Designing a minibinder against the repressor CsoR

The target is CsoR, the repressor of the copZA operon, from an Actinomycetes bacterium: MNIPETDRDDIIRRLRRVEGQIRGVQQMIEDERECNDILTQFAAANRALSRAGFKFLSATMDQCRLHPDEADESGYTYETLEKMFLRLG

The starting minibinder is: SEVKRLVRQIIEALRNKDKEKAEELLEKLKKAAKTKEEPHLFIQIKFFAEYWFKNGANNPEYQEDFEDFIKKMQKYLQ

Co-folded model of the target and the binder:
Amino acid sequence: MNIPETDRDDIIRRLRRVEGQIRGVQQMIEDERECNDILTQFAAANRALSRAGFKFLSATMDQCRLHPDEADESGYTYETLEKMFLRLG
Amino acid sequence: SEVKRLVRQIIEALRNKDKEKAEELLEKLKKAAKTKEEPHLFIQIKFFAEYWFKNGANNPEYQEDFEDFIKKMQKYLQ
């Protein structure tokens, strides 16, 4: 299942933001910032990555709804989508 | 329709952070969603609701995620 270009572009943009957050964590560690500050930024990066992953799954599920015959042919069932959801979590 | 009514009610339960009501309505939606795209509609809403109550219902950062979900549902509800 292909997702719409707008969803794809938004997901890529979110991932670029995560890259910046990861670089920020690297810099904070090099700068010997306080542990709580570093861990807070770690948590923010982790949340942002998880949100990007769910956005991809959500876009996929939306395409399955709009194109049920193609979804069935591709094997997107409740069970396979559930496994994908649990993998993110 | 019954399906569209249930979807609207689920959206309101998510907005109100009412997990018990959302779960009750999702069971009704599962039973009602029998044609064409409706089984996938149930899947989409169920997993967004789980994501929302696990992560987003109490965290303002997830408001954008809720609005994105609503936008997709509004196309169906038209």

Every structure and outcome here comes from computational prediction, and no binding has been measured.

We begin with F42E. The binder's Phe42, in its third helix, only grazes the target's Tyr78. This candidate scores below the parent sequence, which at this point is the starting design, and is set aside. The prediction cannot place it on the target with confidence, so there are no new contacts to read. One possibility is that a charged carboxylate is unwelcome where a hydrophobic ring used to sit.

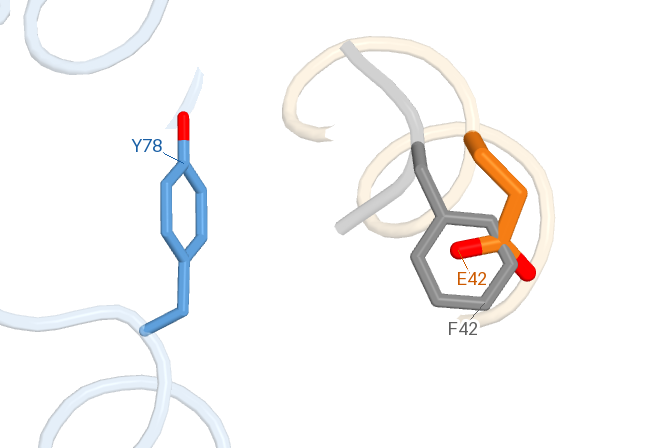
F42E beside the target's Tyr78, with the old side chain in gray, the new one in orange and target residues in blue. The close-ups each come from a single predicted structure, whose polar contacts are dashed; the text follows the consensus of the predictions, so the two can differ.

Next comes H40Y, in the same helix, where the histidine rests against the target's Cys64 and Arg65. The candidate scores above the parent sequence and takes its place. Tyrosine keeps those neighbours and also reaches the target's Pro68, Ala71, Asp72, Tyr76 and Leu81. It hydrogen bonds to the backbone at Asp72 and Tyr76, and to the Asp72 side chain. The likely advantage is a larger ring that fills this site while carrying a hydroxyl out to polar partners.

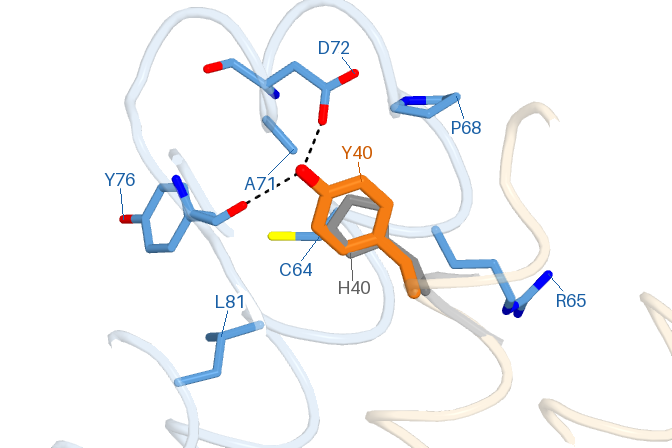
H40Y with the target's Cys64, Arg65, Pro68, Ala71, Asp72, Tyr76 and Leu81.

Now consider E50W/K72D. The binder's Glu50 lies against the target's Phe85, and its Lys72, in the fourth helix, against the target's Asp62. Together the replacements score far below the parent sequence and are dropped. Tryptophan still meets Phe85, but the new aspartate merely brushes the target's Ser58. Putting a negative charge near the acidic Asp62 is a plausible cause, though the bulky tryptophan could also contribute.

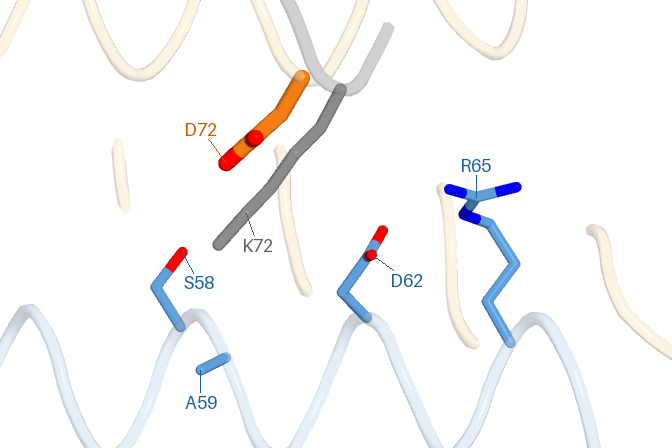
K72D with the target's Ser58, Ala59, Asp62 and Arg65.

F47A/F48I changes neighbouring aromatics in the third helix. The binder's Phe47 nestles among the target's Met61, Tyr78, Leu81, Glu82 and Phe85, while Phe48 leans on the target's Phe54. The score falls far below that of the parent sequence, which we keep. No reliable binding arrangement emerges. Shrinking both rings probably removes much of the hydrophobic centre of the interface, although we cannot divide the blame between them.

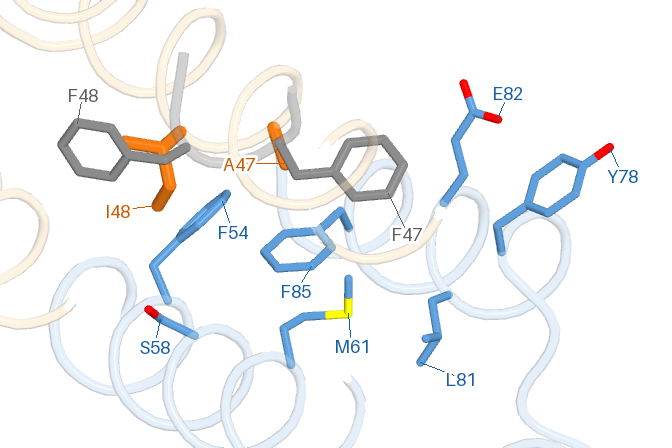
F47A/F48I with the target's Phe54, Ser58, Met61, Tyr78, Leu81, Glu82 and Phe85.

With K71R we turn to a lysine in the binder's fourth helix that has no lasting contact with the target. This candidate scores about level with the parent sequence and is not adopted. Arginine finds no steady partner either, as we might expect when one long, positive side chain replaces another away from the interface.

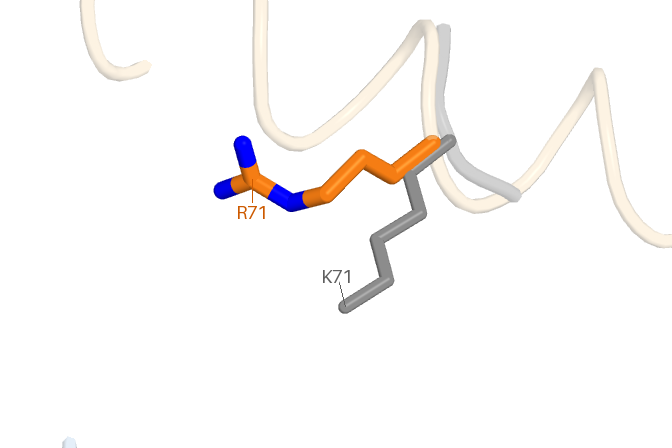
K71R, with no target residue near enough to be drawn.

F42L/D68E revisits the binder's Phe42, at the edge of the target's Tyr78, and also changes its Asp68, which forms a salt bridge with the target's Lys55. The pair scores below the parent sequence and is discarded. Leucine has no steady hold on the target. Glutamate preserves the salt bridge but comes close to the target's Asp7, a like charge. Either the missing ring or that repulsion could be responsible.

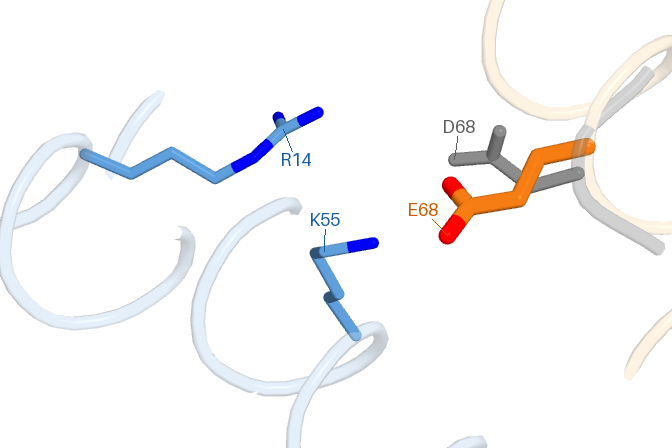
D68E with the target's Arg14 and Lys55.

What about F42L alone, exchanging only the ring that skims the target's Tyr78? It too scores below the parent sequence, so Phe42 stays. Leucine again makes no steady contact, and the binder's Tyr40 again loses its packing on the target's Tyr76 and its backbone hydrogen bond to Asp72. This replacement could therefore account for the previous drop without D68E. Since neither glutamate nor leucine serves here, the ring may help position the binder's helix despite its light contact.

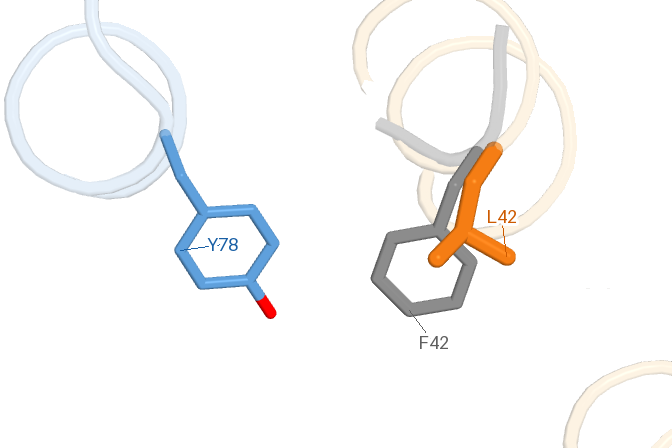
F42L beside the target's Tyr78.

In Y51M, the residue replaced is a third-helix tyrosine that sits against the target's Phe54. The result is a score below the parent sequence, and we retain the tyrosine. Methionine touches the same phenylalanine, so the local contacts do not explain the difference. A flat, rigid ring may simply cover an aromatic partner better than a flexible chain does.

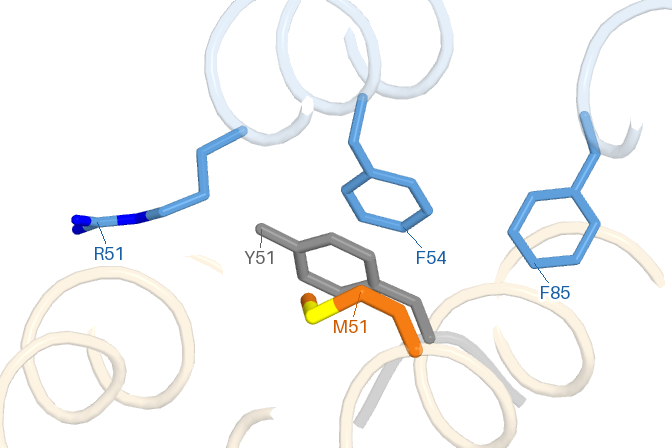
Y51M with the target's Arg51, Phe54 and Phe85.

E50L/K72R returns to the binder's Glu50, against the target's Phe85, and its Lys72, against the target's Asp62. This combination scores above the parent sequence, and both replacements are carried forward. Leucine offers Phe85 a nonpolar surface in place of a charged one. Arginine forms salt bridges with the target's Asp7 and Asp62 and a hydrogen bond involving backbone with Arg65, although it also approaches the positive Lys55. Both changes make chemical sense, and neither is tested alone, so the gain belongs to the pair.

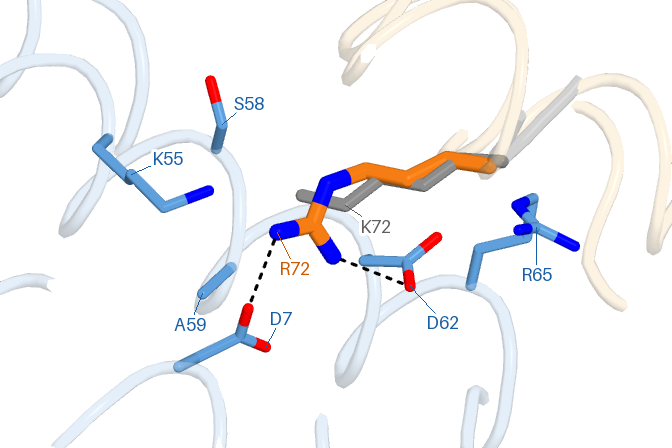
K72R with the target's Asp7, Lys55, Ser58, Ala59, Asp62 and Arg65.

E37Q removes the charge from a third-helix glutamate that lies along the target's Arg65 and Pro68. The score is essentially unchanged, and the parent sequence stands. Glutamine no longer reaches Pro68, but it stays against Arg65 and hydrogen bonds to it. Apparently a neutral polar group does about as well here as an acid.

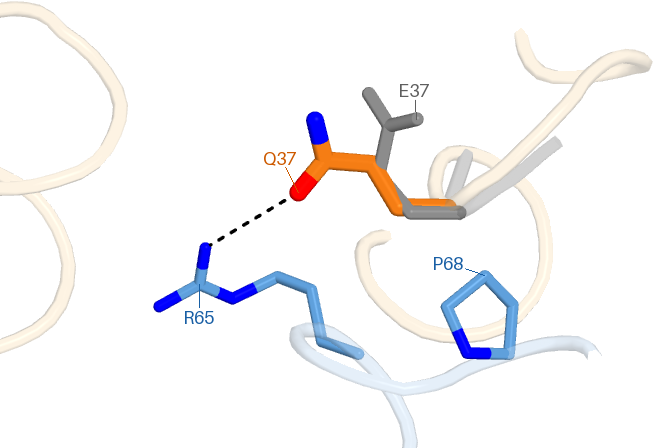
E37Q with the target's Arg65 and Pro68.

Take F48W/L50I, which alters the binder's Phe48, on the target's Phe54, and its Leu50, on the target's Phe85. The candidate scores below the parent sequence and goes no further. Each new side chain keeps its partner, while the binder's Phe42 slips away from the target's Tyr78. Tryptophan may be too large, or isoleucine, which branches close to the backbone, may suit the helix less well than leucine. The contacts do not settle the question.

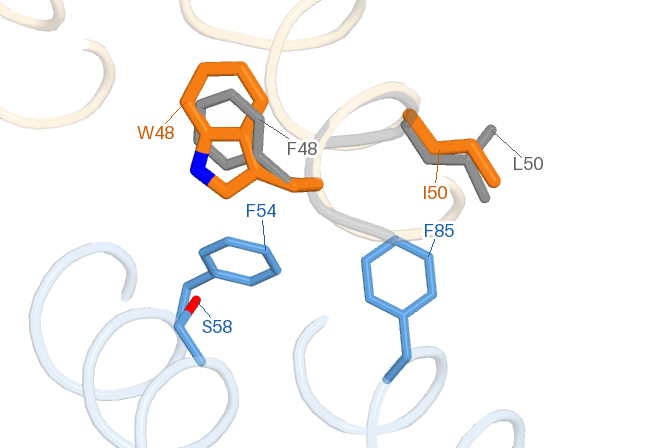
F48W/L50I with the target's Phe54, Ser58 and Phe85.

I43F changes a third-helix isoleucine that touches the target's Tyr78 and Leu81. It scores below the parent sequence and is not kept. Phenylalanine reaches the same residues, but its neighbours on the binder lose ground: Tyr40 parts from Leu81, and Phe42 from Tyr78. That pattern suggests the larger side chain wedges the surfaces apart.

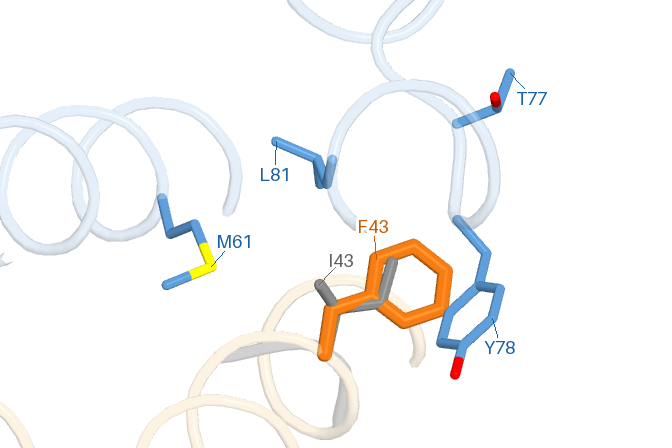
I43F with the target's Met61, Thr77, Tyr78 and Leu81.

In E37L/F47Y, we replace the binder's Glu37, along the target's Arg65 and Pro68, and its Phe47, amid Met61, Tyr78, Leu81, Glu82 and Phe85. This scores far below the parent sequence, and both replacements are dropped. Leucine keeps only Arg65. Tyrosine hydrogen bonds to the target's Glu82 and lies against Phe85 and Leu86, but it has left Met61, Tyr78 and Leu81. The hydroxyl may draw the ring out of its hydrophobic seat, though we cannot rule out a cost from the leucine.

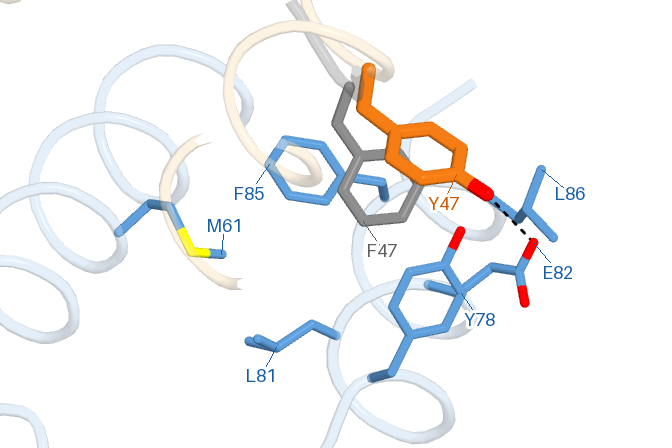
F47Y with the target's Met61, Tyr78, Leu81, Glu82, Phe85 and Leu86.

I43A takes us back to the binder's isoleucine against the target's Tyr78 and Leu81. This candidate scores above the parent sequence and becomes the new parent. Alanine touches only Tyr78, and the binder's Tyr40 gives up its packing and side-chain hydrogen bond with the target's Asp72, keeping its backbone bonds. Lost contacts hardly explain a gain. Taken with the phenylalanine result, however, this suggests a tight spot where a small side chain lets the helix settle more comfortably.

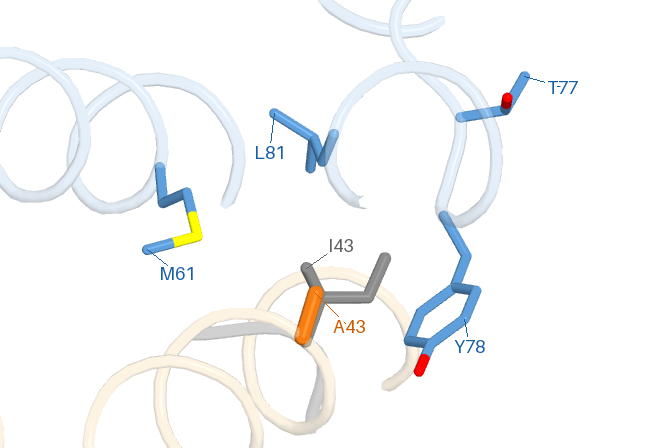
I43A with the target's Met61, Thr77, Tyr78 and Leu81.

Y40H restores the binder's original histidine. The tyrosine it replaces contacts the target's Cys64, Arg65, Pro68, Ala71, Tyr76 and Leu81, and hydrogen bonds to the backbone at Asp72 and Tyr76. The reversal scores far below the parent sequence, so tyrosine remains. Histidine misses Pro68 and Leu81 and makes neither backbone bond, and the binder's Glu37 loses touch with Arg65 and Pro68. In this background too, the site seems to need tyrosine's reach.

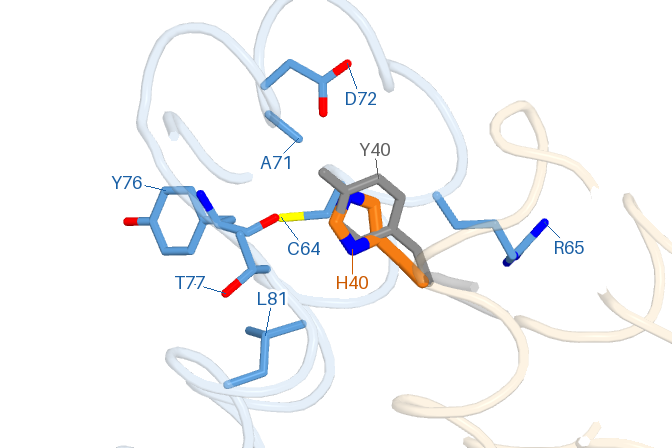
Y40H with the target's Cys64, Arg65, Ala71, Asp72, Tyr76, Thr77 and Leu81.

Now to E64A, in the binder's fourth helix, where the glutamate forms salt bridges with the target's Arg14 and Arg51. The candidate scores neither clearly above nor below the parent sequence, and is not taken up. Alanine has only a faint contact with Arg51, so both bridges are gone at little apparent cost. Surface charges are well accommodated by water, and the binder's Glu61 and Asp65 also pair with Arg51, which may make this glutamate dispensable.

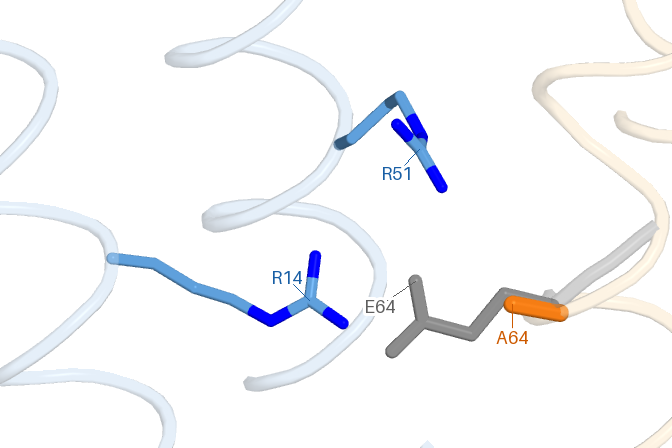
E64A with the target's Arg14 and Arg51.

Y40F/Y51N replaces both the binder's Tyr40, with its broad packing and hydrogen bonds to the target's backbone, and its Tyr51, on the target's Phe54. The outcome is a score far below the parent sequence, and both tyrosines stay. Phenylalanine keeps the packing and even adds the target's Thr77, but without a hydroxyl the backbone bonds vanish. Asparagine still touches Phe54, though with a small, polar side chain. Both losses are plausible causes, and this candidate cannot separate them.

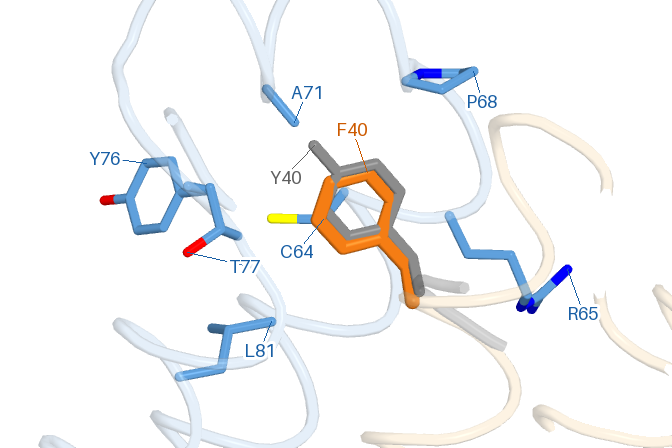
Y40F with the target's Cys64, Arg65, Pro68, Ala71, Tyr76, Thr77 and Leu81.

Y51M/Y76R changes the binder's Tyr51, on the target's Phe54, along with the binder's own Tyr76, which rests on the target's Arg65 from the fourth helix. It scores far below the parent sequence and is set aside. Methionine keeps Phe54. The new arginine gains a salt bridge with the target's Asp62 but sits close to the like-charged Arg65, and the binder's Arg72 loses its hydrogen bond there. Y51M alone was unfavorable in an earlier parent, and the crowding of positive charges may add to that cost.

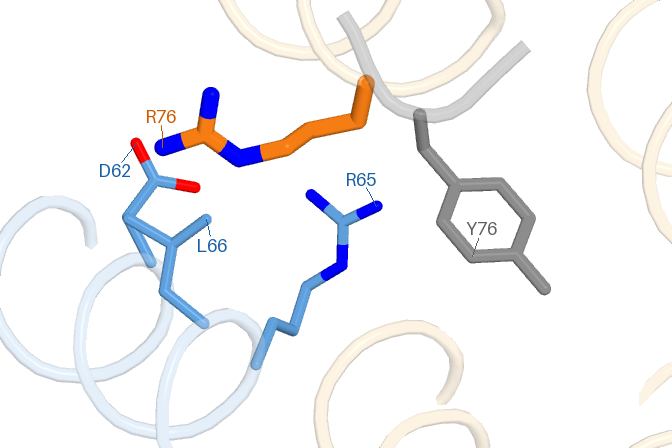
Y76R with the target's Asp62, Arg65 and Leu66.

The best design overall therefore carries H40Y/I43A/E50L/K72R. It scores far above the starting design, and its interface is predicted with confidence.

Its sequence is: SEVKRLVRQIIEALRNKDKEKAEELLEKLKKAAKTKEEPYLFAQIKFFALYWFKNGANNPEYQEDFEDFIKRMQKYLQ

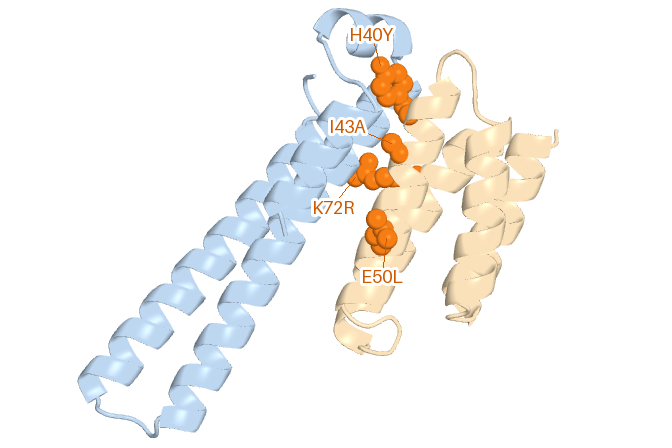
The whole final complex, with the target in pale blue, the binder in pale orange and the side chains that differ from the start as orange spheres.

So what does CsoR want from a binder? The predictions favor a third helix that presents well-fitted rings. Tyrosine at binder position 40 fills the site around the target's Cys64, Arg65 and Pro68 and bonds to the nearby backbone. Phe47 sits among the target's Met61, Tyr78, Leu81 and Phe85, while the binder's Phe48 and Tyr51 cover the target's Phe54. Position 42 does best as phenylalanine, and position 43 as a small alanine. The binder's Gln44, never varied, supplies hydrogen bonds to the target's Asp62 and Arg65.

The predictions also favor, as a pair, leucine at binder position 50 against the target's Phe85 and arginine at position 72 facing the target's Asp7 and Asp62. The fourth helix otherwise offers acids to the target's Arg47, Arg51 and Lys55, although the binder's Glu64 can become alanine with little effect. Position 37 likewise accepts glutamine, and position 71 arginine.

What they disfavor is bulk at binder position 43, histidine at 40, and giving up the rings at 42 or 51. On the weaker evidence of paired replacements, they also argue against shrinking or enlarging the rings at 47 and 48, an acid at 72, and a positive charge at 76 beside the target's Arg65.